Antibody Fv variants against ribosomal protein uS8

Target, small ribosomal subunit protein uS8 from Escherichia coli: MSMQDPIADMLTRIRNGQAANKAAVTMPSSKLKVAIANVLKEEGFIEDFKVEGDTKPELELTLKYFQGKAVVESIQRVSRPGLRIYKRKDELPKVMAGLGIAVVSTSKGVMTDRAARQAGLGGEIICYVA

Starting Fv, numbered sequentially along each chain: VH: QVQLVQSGAEVKKPGASVKVSCKAFGYTSRAYAIHWVRQAPGQGLEWVGWIGMKRDKTNYAQKFQGRVTMTRDTSISTAYMELSRLRSDDTAVYYCARQNIFQLYFDIWGQGTMVTVSS VL: DIQMTQSPSSVSASVGDRVTIACRASESVGIWLNWYQQRPGKAPQLLIYAASTLQSGVPSRFSGSGSGTDFTLTINSLQPEDFATYYCQQLEEYRSTFGGGTKLEIK

Predicted structure:
């Protein structure tokens, strides 16, 4: 995975971890990764997350399964370092209710497409999750 | 090639039920919904409802609440629409159409299924 | 539910003409308005999404404009294959509504 896109690396680790039926995946921690993990937990796509370590903190995501199948069925990077994708509040993706989310980085933090719209905020489209 | 293939034409009597199938081919993600849209002879398009293919969530137009049931079988990538207590004004071509859950349009339509309700 | 009103219900035109079809929503739909073309005996096909974005493979003589409640579809220099019925559609997270359609007939 390219070091230029640590978020794409995060999403790939989630995808690969679930394909291998792993209980958890780990990666180097960052504020953005933690913010994304929090949205995924609040939306029920992962079971939990934690950050451990002092000098080189590690982010651990506890993967979620239902009846033997991964809860995250699809997770796709949208904005990339070579092609950033920003949308105004009236152009944010509207994801079908209860079927998935778009994760948006806004001036008020990382949140879902619906939460950003309710707050009247645009932002960078990080990823789609279903 | 992504495509939707529907079941064949049906002739039914008033009071009966009909179940139309819509099978998806040629894709790897199930992050989409199948919408059902009907068109009576010589008339416009009328939205019936949708079902999510990965999560079994549905939403029906108010006109069809209580008479329509949408189901799916994810193992064969097939969505179903069942309409009960049929009336002559239910005679129509019933289309299925696919929406990627992240986009607000129907990108692929089935060929349509003619349902004729006559005494 | 959001009501979608199309006008006119039908229009007669000649090859080479310019035609404009209107669609009005009963409340704002932002830019989330689509246009479909339906030829006789065929399923509808997407022409335009998000008010003005042409679907891949759609000829540039088609264009869409508008936002909020008022939208138009314009066809410049009509071709024989453009004689069809056109539908606008609003599509939101939960529900969808179609306009009544506009039948474009050869004069």
């Amino acid at each position: 995975m390219s070091m230029q896109d640590p978020i794409a690396d995060m999403l790939t680790r989630i995808r690969n971890g679930q394909a291998a039926n792993k209980a958890a995946v780990t990666m180097p921690s960052s504020k953005l990764k933690v913010a994304i993990a929090n949205v995924l937990k609040e939306e029920g796509f992962i079971e939990d997350f934690k950050v451990e370590g002092d000098t080189k903190p590690e982010l651990e995501l506890t993967l979620k399964y239902f009846q033997g199948k991964a809860v995250v069925e699809s997770i796709q990077r949208v904005s990339r370092p070579g092609l950033r994708i920003y949308k105004r509040k009236d152009e944010l993706p509207k994801v079908m209710a209860g079927l998935g989310i778009a994760v948006v980085s806004t001036s008020k933090g990382v949140m879902t497409d619906r939460a950003a719209r309710q707050a009247g905020l645009g932002g960078e489209i990080i990823c789609y999750v279903a | 090639q992504v495509q939707l293939v529907q079941s064949g034409a049906e002739v039914k009597k008033p009071g009966a039920s009909v179940k139309v199938s819509c099978k998806a081919f040629g894709y790897t993600s199930r992050a989409y919904a199948i919408h059902w849209v009907r068109q009576a002879p010589g008339q416009g398009l009328e939205w019936v409802g949708w079902i999510g293919m990965k999560r079994d969530k549905t939403n029906y137009a108010q006109k069809f609440q209580g008479r329509v049931t949408m189901t799916r079988d994810t193992s064969i990538s097939t969505a179903y629409m069942e309409l009960s207590r049929l009336r002559s004004d239910d005679t129509a071509v019933y289309y299925c159409a696919r929406q990627n859950i992240f986009q607000l349009y129907f990108d692929i339509w089935g060929q349509g299924t003619m349902v004729t309700v006559s005494s | 539910d959001i009501q979608m009103t199309q006008s006119p219900s039908s229009v007669s035109a000649s090859v080479g003409d310019r035609v404009t079809i209107a669609c009005r929503a009963s409340e704002s739909v932002g830019i989330w308005l689509n246009w479909y073309q339906q030829r006789p005996g065929k399923a509808p096909q997407l022409l335009i999404y998000a008010a003005s974005t042409l679907q891949s493979g759609v000829p540039s003589r088609f264009s869409g404009s508008g936002s909020g409640t008022d939208f138009t579809l314009t066809i410049n220099s009509l071709q024989p294959e453009d004689f069809a019925t056109y539908y606008c559609q609003q599509l939101e997270e939960y529900r969808s509504t179609f306009g009544g359609g506009t039948k474009l007939e050869i004069k």

All structures and binding outcomes here were predicted rather than measured, and experiments might disagree.

1. Computed for tyrosine in place of VH Leu104 and alanine in place of VL Tyr94: weaker binding than the starting design, which remained the reference. VH Leu104 had rested against target Lys94, and VL Tyr94 against target Ala97. The variant could not be placed reliably on the target, and the loss could not be assigned to either swap.

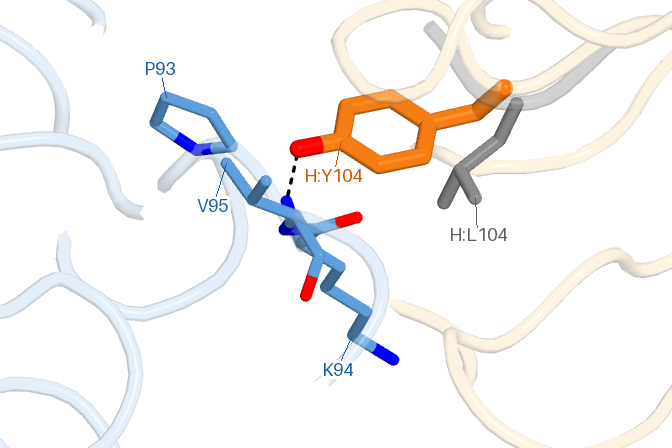
Tyrosine in place of VH Leu104, with the old side chain gray, the new one orange, and target Pro93, Lys94 and Val95 blue. Only one of the repeated predictions is pictured each time, with dashes for its possible hydrogen bonds; the text counts only contacts that most of the models share.

2. The predicted effect of glutamine in place of VH Leu104 on binding, judged against the reference, was an improvement. Like leucine, glutamine lay against target Lys94, and its polar amide may have suited that charged neighbor better. Elsewhere, salt bridges formed from VH Arg30 to target Glu73 and from VL Glu92 to target Lys94, while VL Glu93 lost its backbone hydrogen bond with target Ala97. This variant became the reference.

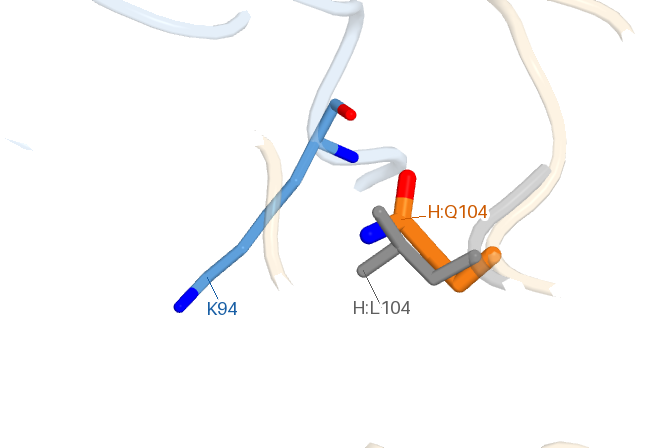
Glutamine in place of VH Leu104, beside target Lys94.

3. Entry — serine in place of VH Arg30 and leucine in place of VH Phe102: a large predicted regression from the reference. The arginine had paired with target Glu73, and the phenyl ring had lain against target Val95, Tyr128, Val129 and Ala130. No dependable binding geometry emerged. Losing either the charge or the ring could have been responsible, and neither swap was kept.

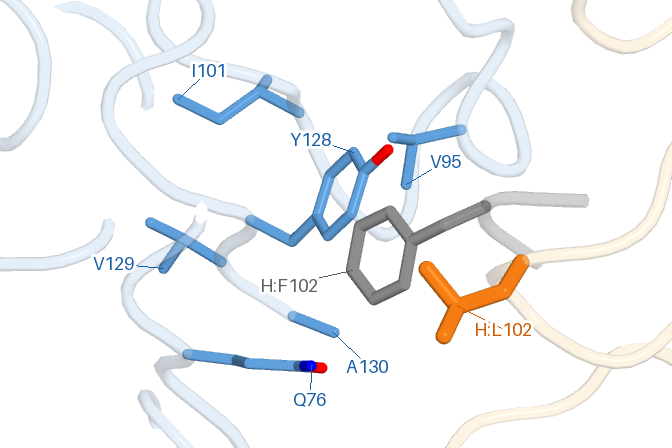
Leucine in place of VH Phe102, near target Val95, Tyr128, Val129 and Ala130.

4. Computed for leucine in place of VH Trp50 and tryptophan in place of VH Phe102: much weaker binding, so the reference stood. VH Trp50 had covered target Met96 and Leu99. Leucine offered less surface to that hydrophobic pair, while tryptophan may have been too bulky for the phenylalanine's site. With the variant's placement uncertain, both explanations remained inferences.

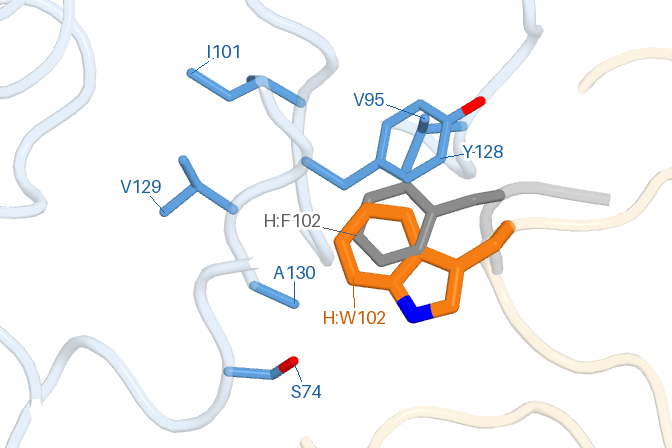
Tryptophan in place of VH Phe102, near target Val95, Ile101 and Tyr128.

5. The predicted effect of serine in place of VH Lys54 and arginine in place of VL Trp32 was roughly neutral. Serine only grazed target Leu99, giving up the lysine's hydrogen bonds to the backbone of target Val71 and Ala130, and VH Arg55 lost its bond to target Gly98. VL Arg32 lost the tryptophan's contact with target Glu91 but hydrogen-bonded to the backbone of target Asp90 and still lay against target Lys94, despite their like charges. Gains and losses may have cancelled, and the reference was retained.

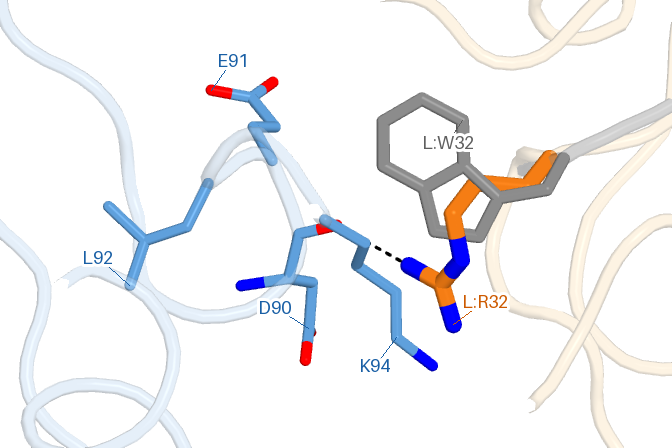
Arginine in place of VL Trp32, with target Asp90, Glu91, Leu92 and Lys94.

6. Entry — tyrosine in place of VH Ser29 and lysine in place of VL Trp32: a steep regression in modelled binding. The serine had only brushed target Glu73 and Ser74, and the variant gave no trustworthy complex. Tyrosine may have crowded its loop, or lysine may have replaced the ring poorly. Repulsion from target Lys94 seemed an incomplete explanation, since arginine had been tolerated in variant 5. Both swaps were dropped.

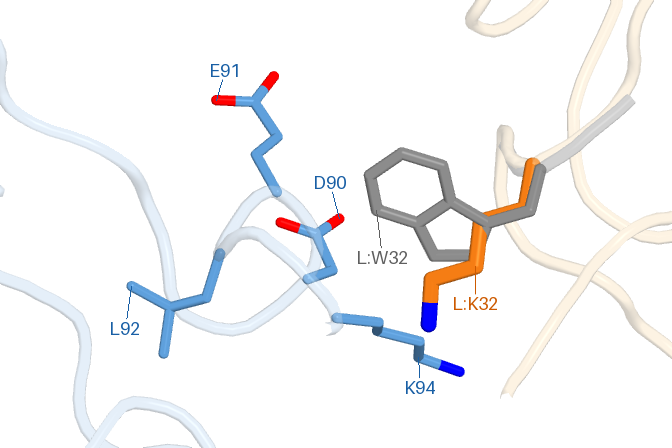
Lysine in place of VL Trp32, overlaid on the reference pose near target Glu91 and Lys94.

7. Computed for valine in place of VH Lys54 and tyrosine in place of VH Ile101: far weaker binding. The isoleucine had nestled among target Val95, Met96 and Leu99, its backbone hydrogen-bonded to that of Met96. A larger ring might have disturbed this fit, but the variant had no reliable pose and the valine could also have contributed. The reference was unchanged.

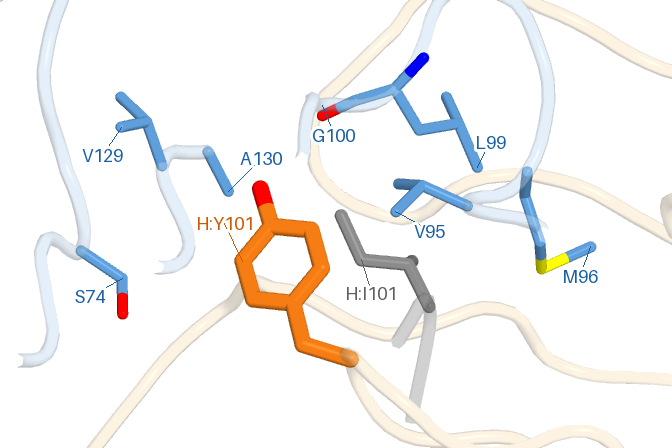
Tyrosine in place of VH Ile101, overlaid on the reference pose near target Val95, Met96 and Leu99.

8. The predicted effect of leucine in place of VH Phe102 alone was a large reduction in binding. The Fv again lacked a well-defined position, so this swap was enough to produce a loss like that of variant 3. Leucine was still hydrophobic, which suggested that the patch around target Val95 and Tyr128 needed the ring's reach or flat shape. Phenylalanine stayed.

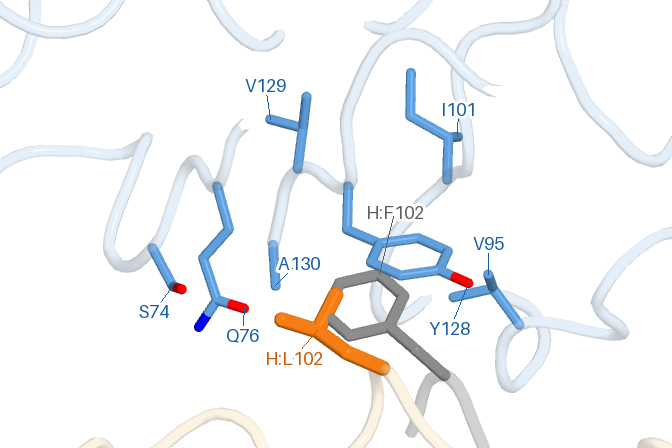
Leucine in place of VH Phe102, with target Val95, Ile101, Tyr128 and Val129.

9. Entry — tryptophan in place of VH Arg30 and glutamine in place of VL Trp32: a large computed regression. One swap removed the charge that had paired with target Glu73, and the other removed the ring lying on target Glu91 and Lys94. The new contacts were too uncertain to interpret, and neither swap was carried forward.

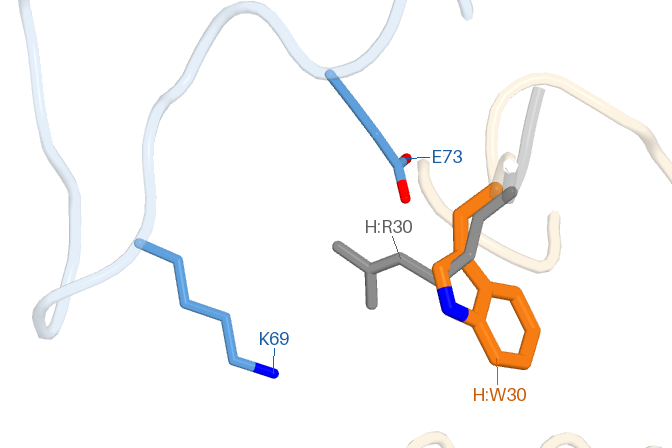
Tryptophan in place of VH Arg30, overlaid on the reference pose near target Lys69 and Glu73.

10. Computed for valine in place of VH Phe102: much weaker binding, with no credible bound arrangement. Shorter even than leucine, valine probably could not span target Val95 and the Tyr128 to Ala130 stretch. This agreed with variant 8, and the reference kept its phenylalanine.

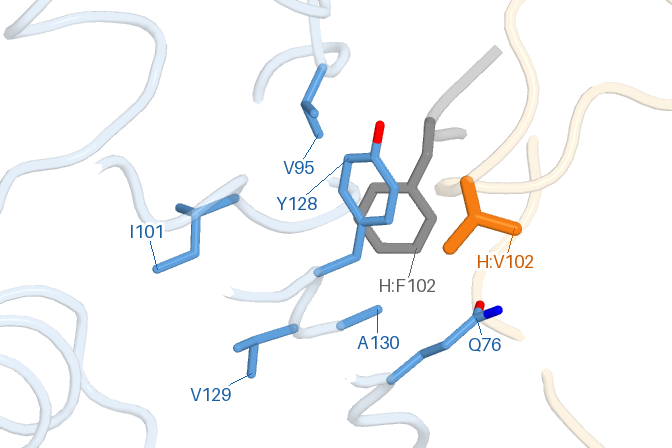
Valine in place of VH Phe102, near target Val95, Tyr128, Val129 and Ala130.

11. The effect of valine in place of VH Ile101 and tyrosine in place of VL Trp32 on predicted binding was a large reduction. Both swaps were conservative, but each shrank a contacting side chain, one at target Val95, Met96 and Leu99, the other at target Glu91 and Lys94. Close fit may have mattered at either site, although no reliable complex was available to show it. Both were set aside.

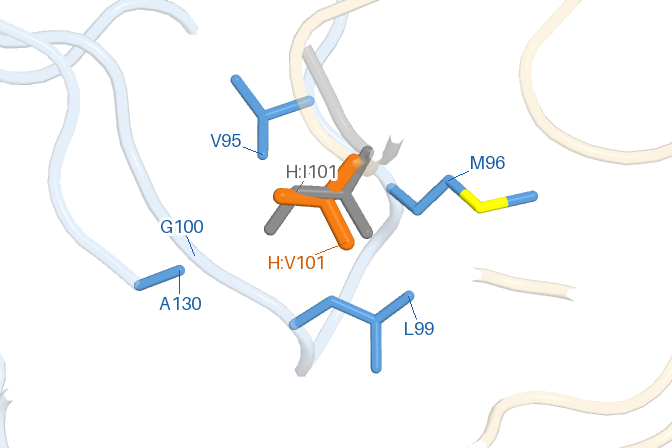
Valine in place of VH Ile101, with target Val95, Met96 and Leu99.

12. Entry — asparagine in place of both VH Lys54 and VH Gln99: a predicted improvement on the reference. VH Asn54 hydrogen-bonded to the backbone of target Leu99, whereas lysine had reached target Val71 and Ala130, and VH Arg55 moved its bond from the backbone of target Gly98 to that of Val71. VH Asn99 touched target Met96 more lightly than glutamine had. VL Tyr94 gained contact with target Val95, and VH Phe102 lost target Ala130. The rearranged hydrogen bonds may have helped, though neither swap was isolated. Both entered the new reference.

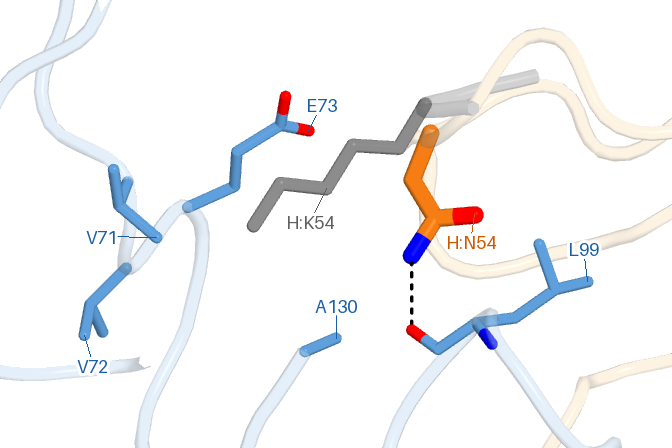
Asparagine in place of VH Lys54, near target Val71, Glu73, Leu99 and Ala130.

13. Computed for asparagine in place of both VH Arg30 and VL Trp32: weaker binding. VH Asn30 only skimmed target Glu73, without the salt bridge, and VL Asn32 hardly reached target Lys94. VH Lys57 also lost a hydrogen bond to target Ala97 and VL Tyr94 left target Val95, although VH Phe102 regained target Ala130. The short amides probably replaced too little of the original charge and surface. The reference stood.

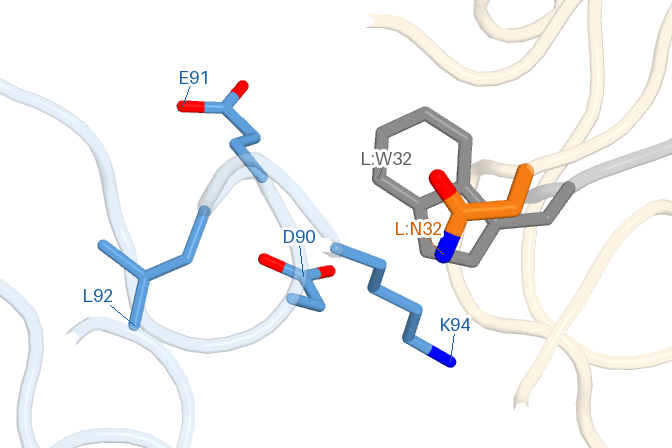
Asparagine in place of VL Trp32, with target Asp90, Glu91, Leu92 and Lys94.

14. The predicted effect of serine in place of VH Asn54 and aspartate in place of VL Glu92 was a large improvement. Both shorter side chains made only glancing contact, giving up a hydrogen bond to target Leu99 and a salt bridge to target Lys94, respectively. VH Asn99 settled against target Met96, and VH Gln104 against target Pro93. However, VH Ala33 left target Met96, VL Tyr94 left target Val95, VH Lys57 lost its bond to target Ala97, and VH Arg30 neared the like charge of target Lys69. These contacts did not explain the gain. The variant became the reference.

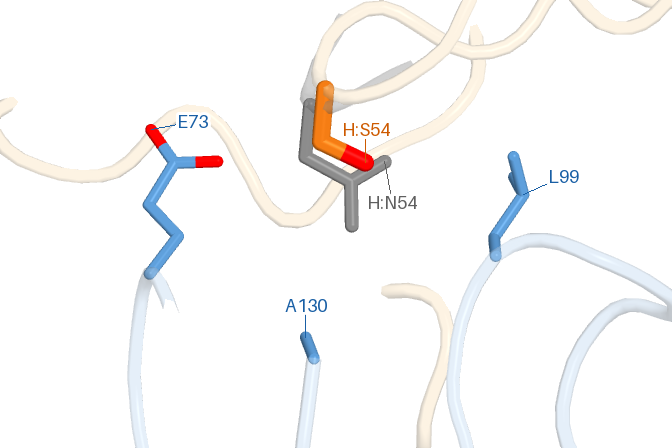
Serine in place of VH Asn54, near target Glu73, Leu99 and Ala130.

15. Entry — asparagine in place of VH Arg30 and serine in place of VL Asp92: a large regression in predicted binding. The salt bridge to target Glu73 gave way to hydrogen bonds from VH Asn30 and VH Ser54, and VH Ile101 lost contact with target Val95. Like aspartate, VL Ser92 only brushed target Lys94 and Met96. The missing salt bridge was a plausible cause, but the lost negative charge near target Lys94 could also have mattered. Neither swap was kept.

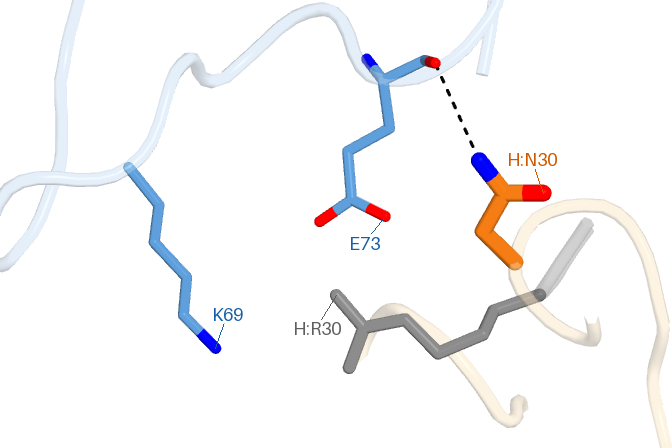
Asparagine in place of VH Arg30, with target Lys69 and Glu73.

Variant 14 was the best overall and was predicted to bind far better than the start. It carried VH Ser54, Asn99 and Gln104, along with VL Asp92.

Its sequence: VH: QVQLVQSGAEVKKPGASVKVSCKAFGYTSRAYAIHWVRQAPGQGLEWVGWIGMSRDKTNYAQKFQGRVTMTRDTSISTAYMELSRLRSDDTAVYYCARNNIFQQYFDIWGQGTMVTVSS VL: DIQMTQSPSSVSASVGDRVTIACRASESVGIWLNWYQQRPGKAPQLLIYAASTLQSGVPSRFSGSGSGTDFTLTINSLQPEDFATYYCQQLDEYRSTFGGGTKLEIK

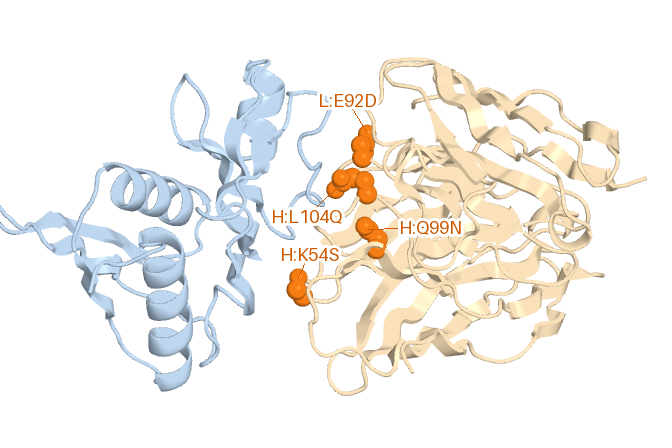
The whole final complex, with the target pale blue, the Fv pale orange, and side chains differing from the start as orange spheres.

The predictions favored a closely fitted hydrophobic center. The clearest requirement was phenylalanine at VH 102, against target Val95 and Tyr128 to Ala130. VH Ile101 and Trp50 covered target Met96 and Leu99, while the backbones of VH Ile101 and VL Glu93 paired with those of target Met96 and Ala97.

Around that center, the favored design set VH Arg30 against target Glu73 and VL Glu93, never varied, against target Arg114 and Arg117. Glutamine suited VH 104, where it hydrogen-bonded to the backbone of target Lys94. VL Trp32 lay along target Glu91 to Lys94, with arginine tolerated in one pairing. Short polar residues at VH 54 and VH 99 and aspartate at VL 92 were also favored, though only in paired swaps.

The predictions argued most directly against smaller aliphatic residues at VH 102. On the less certain evidence of double swaps, they also discouraged enlarging that ring, resizing VH Ile101, shrinking VH Trp50, removing the charge of VH Arg30, and most replacements of VL Trp32.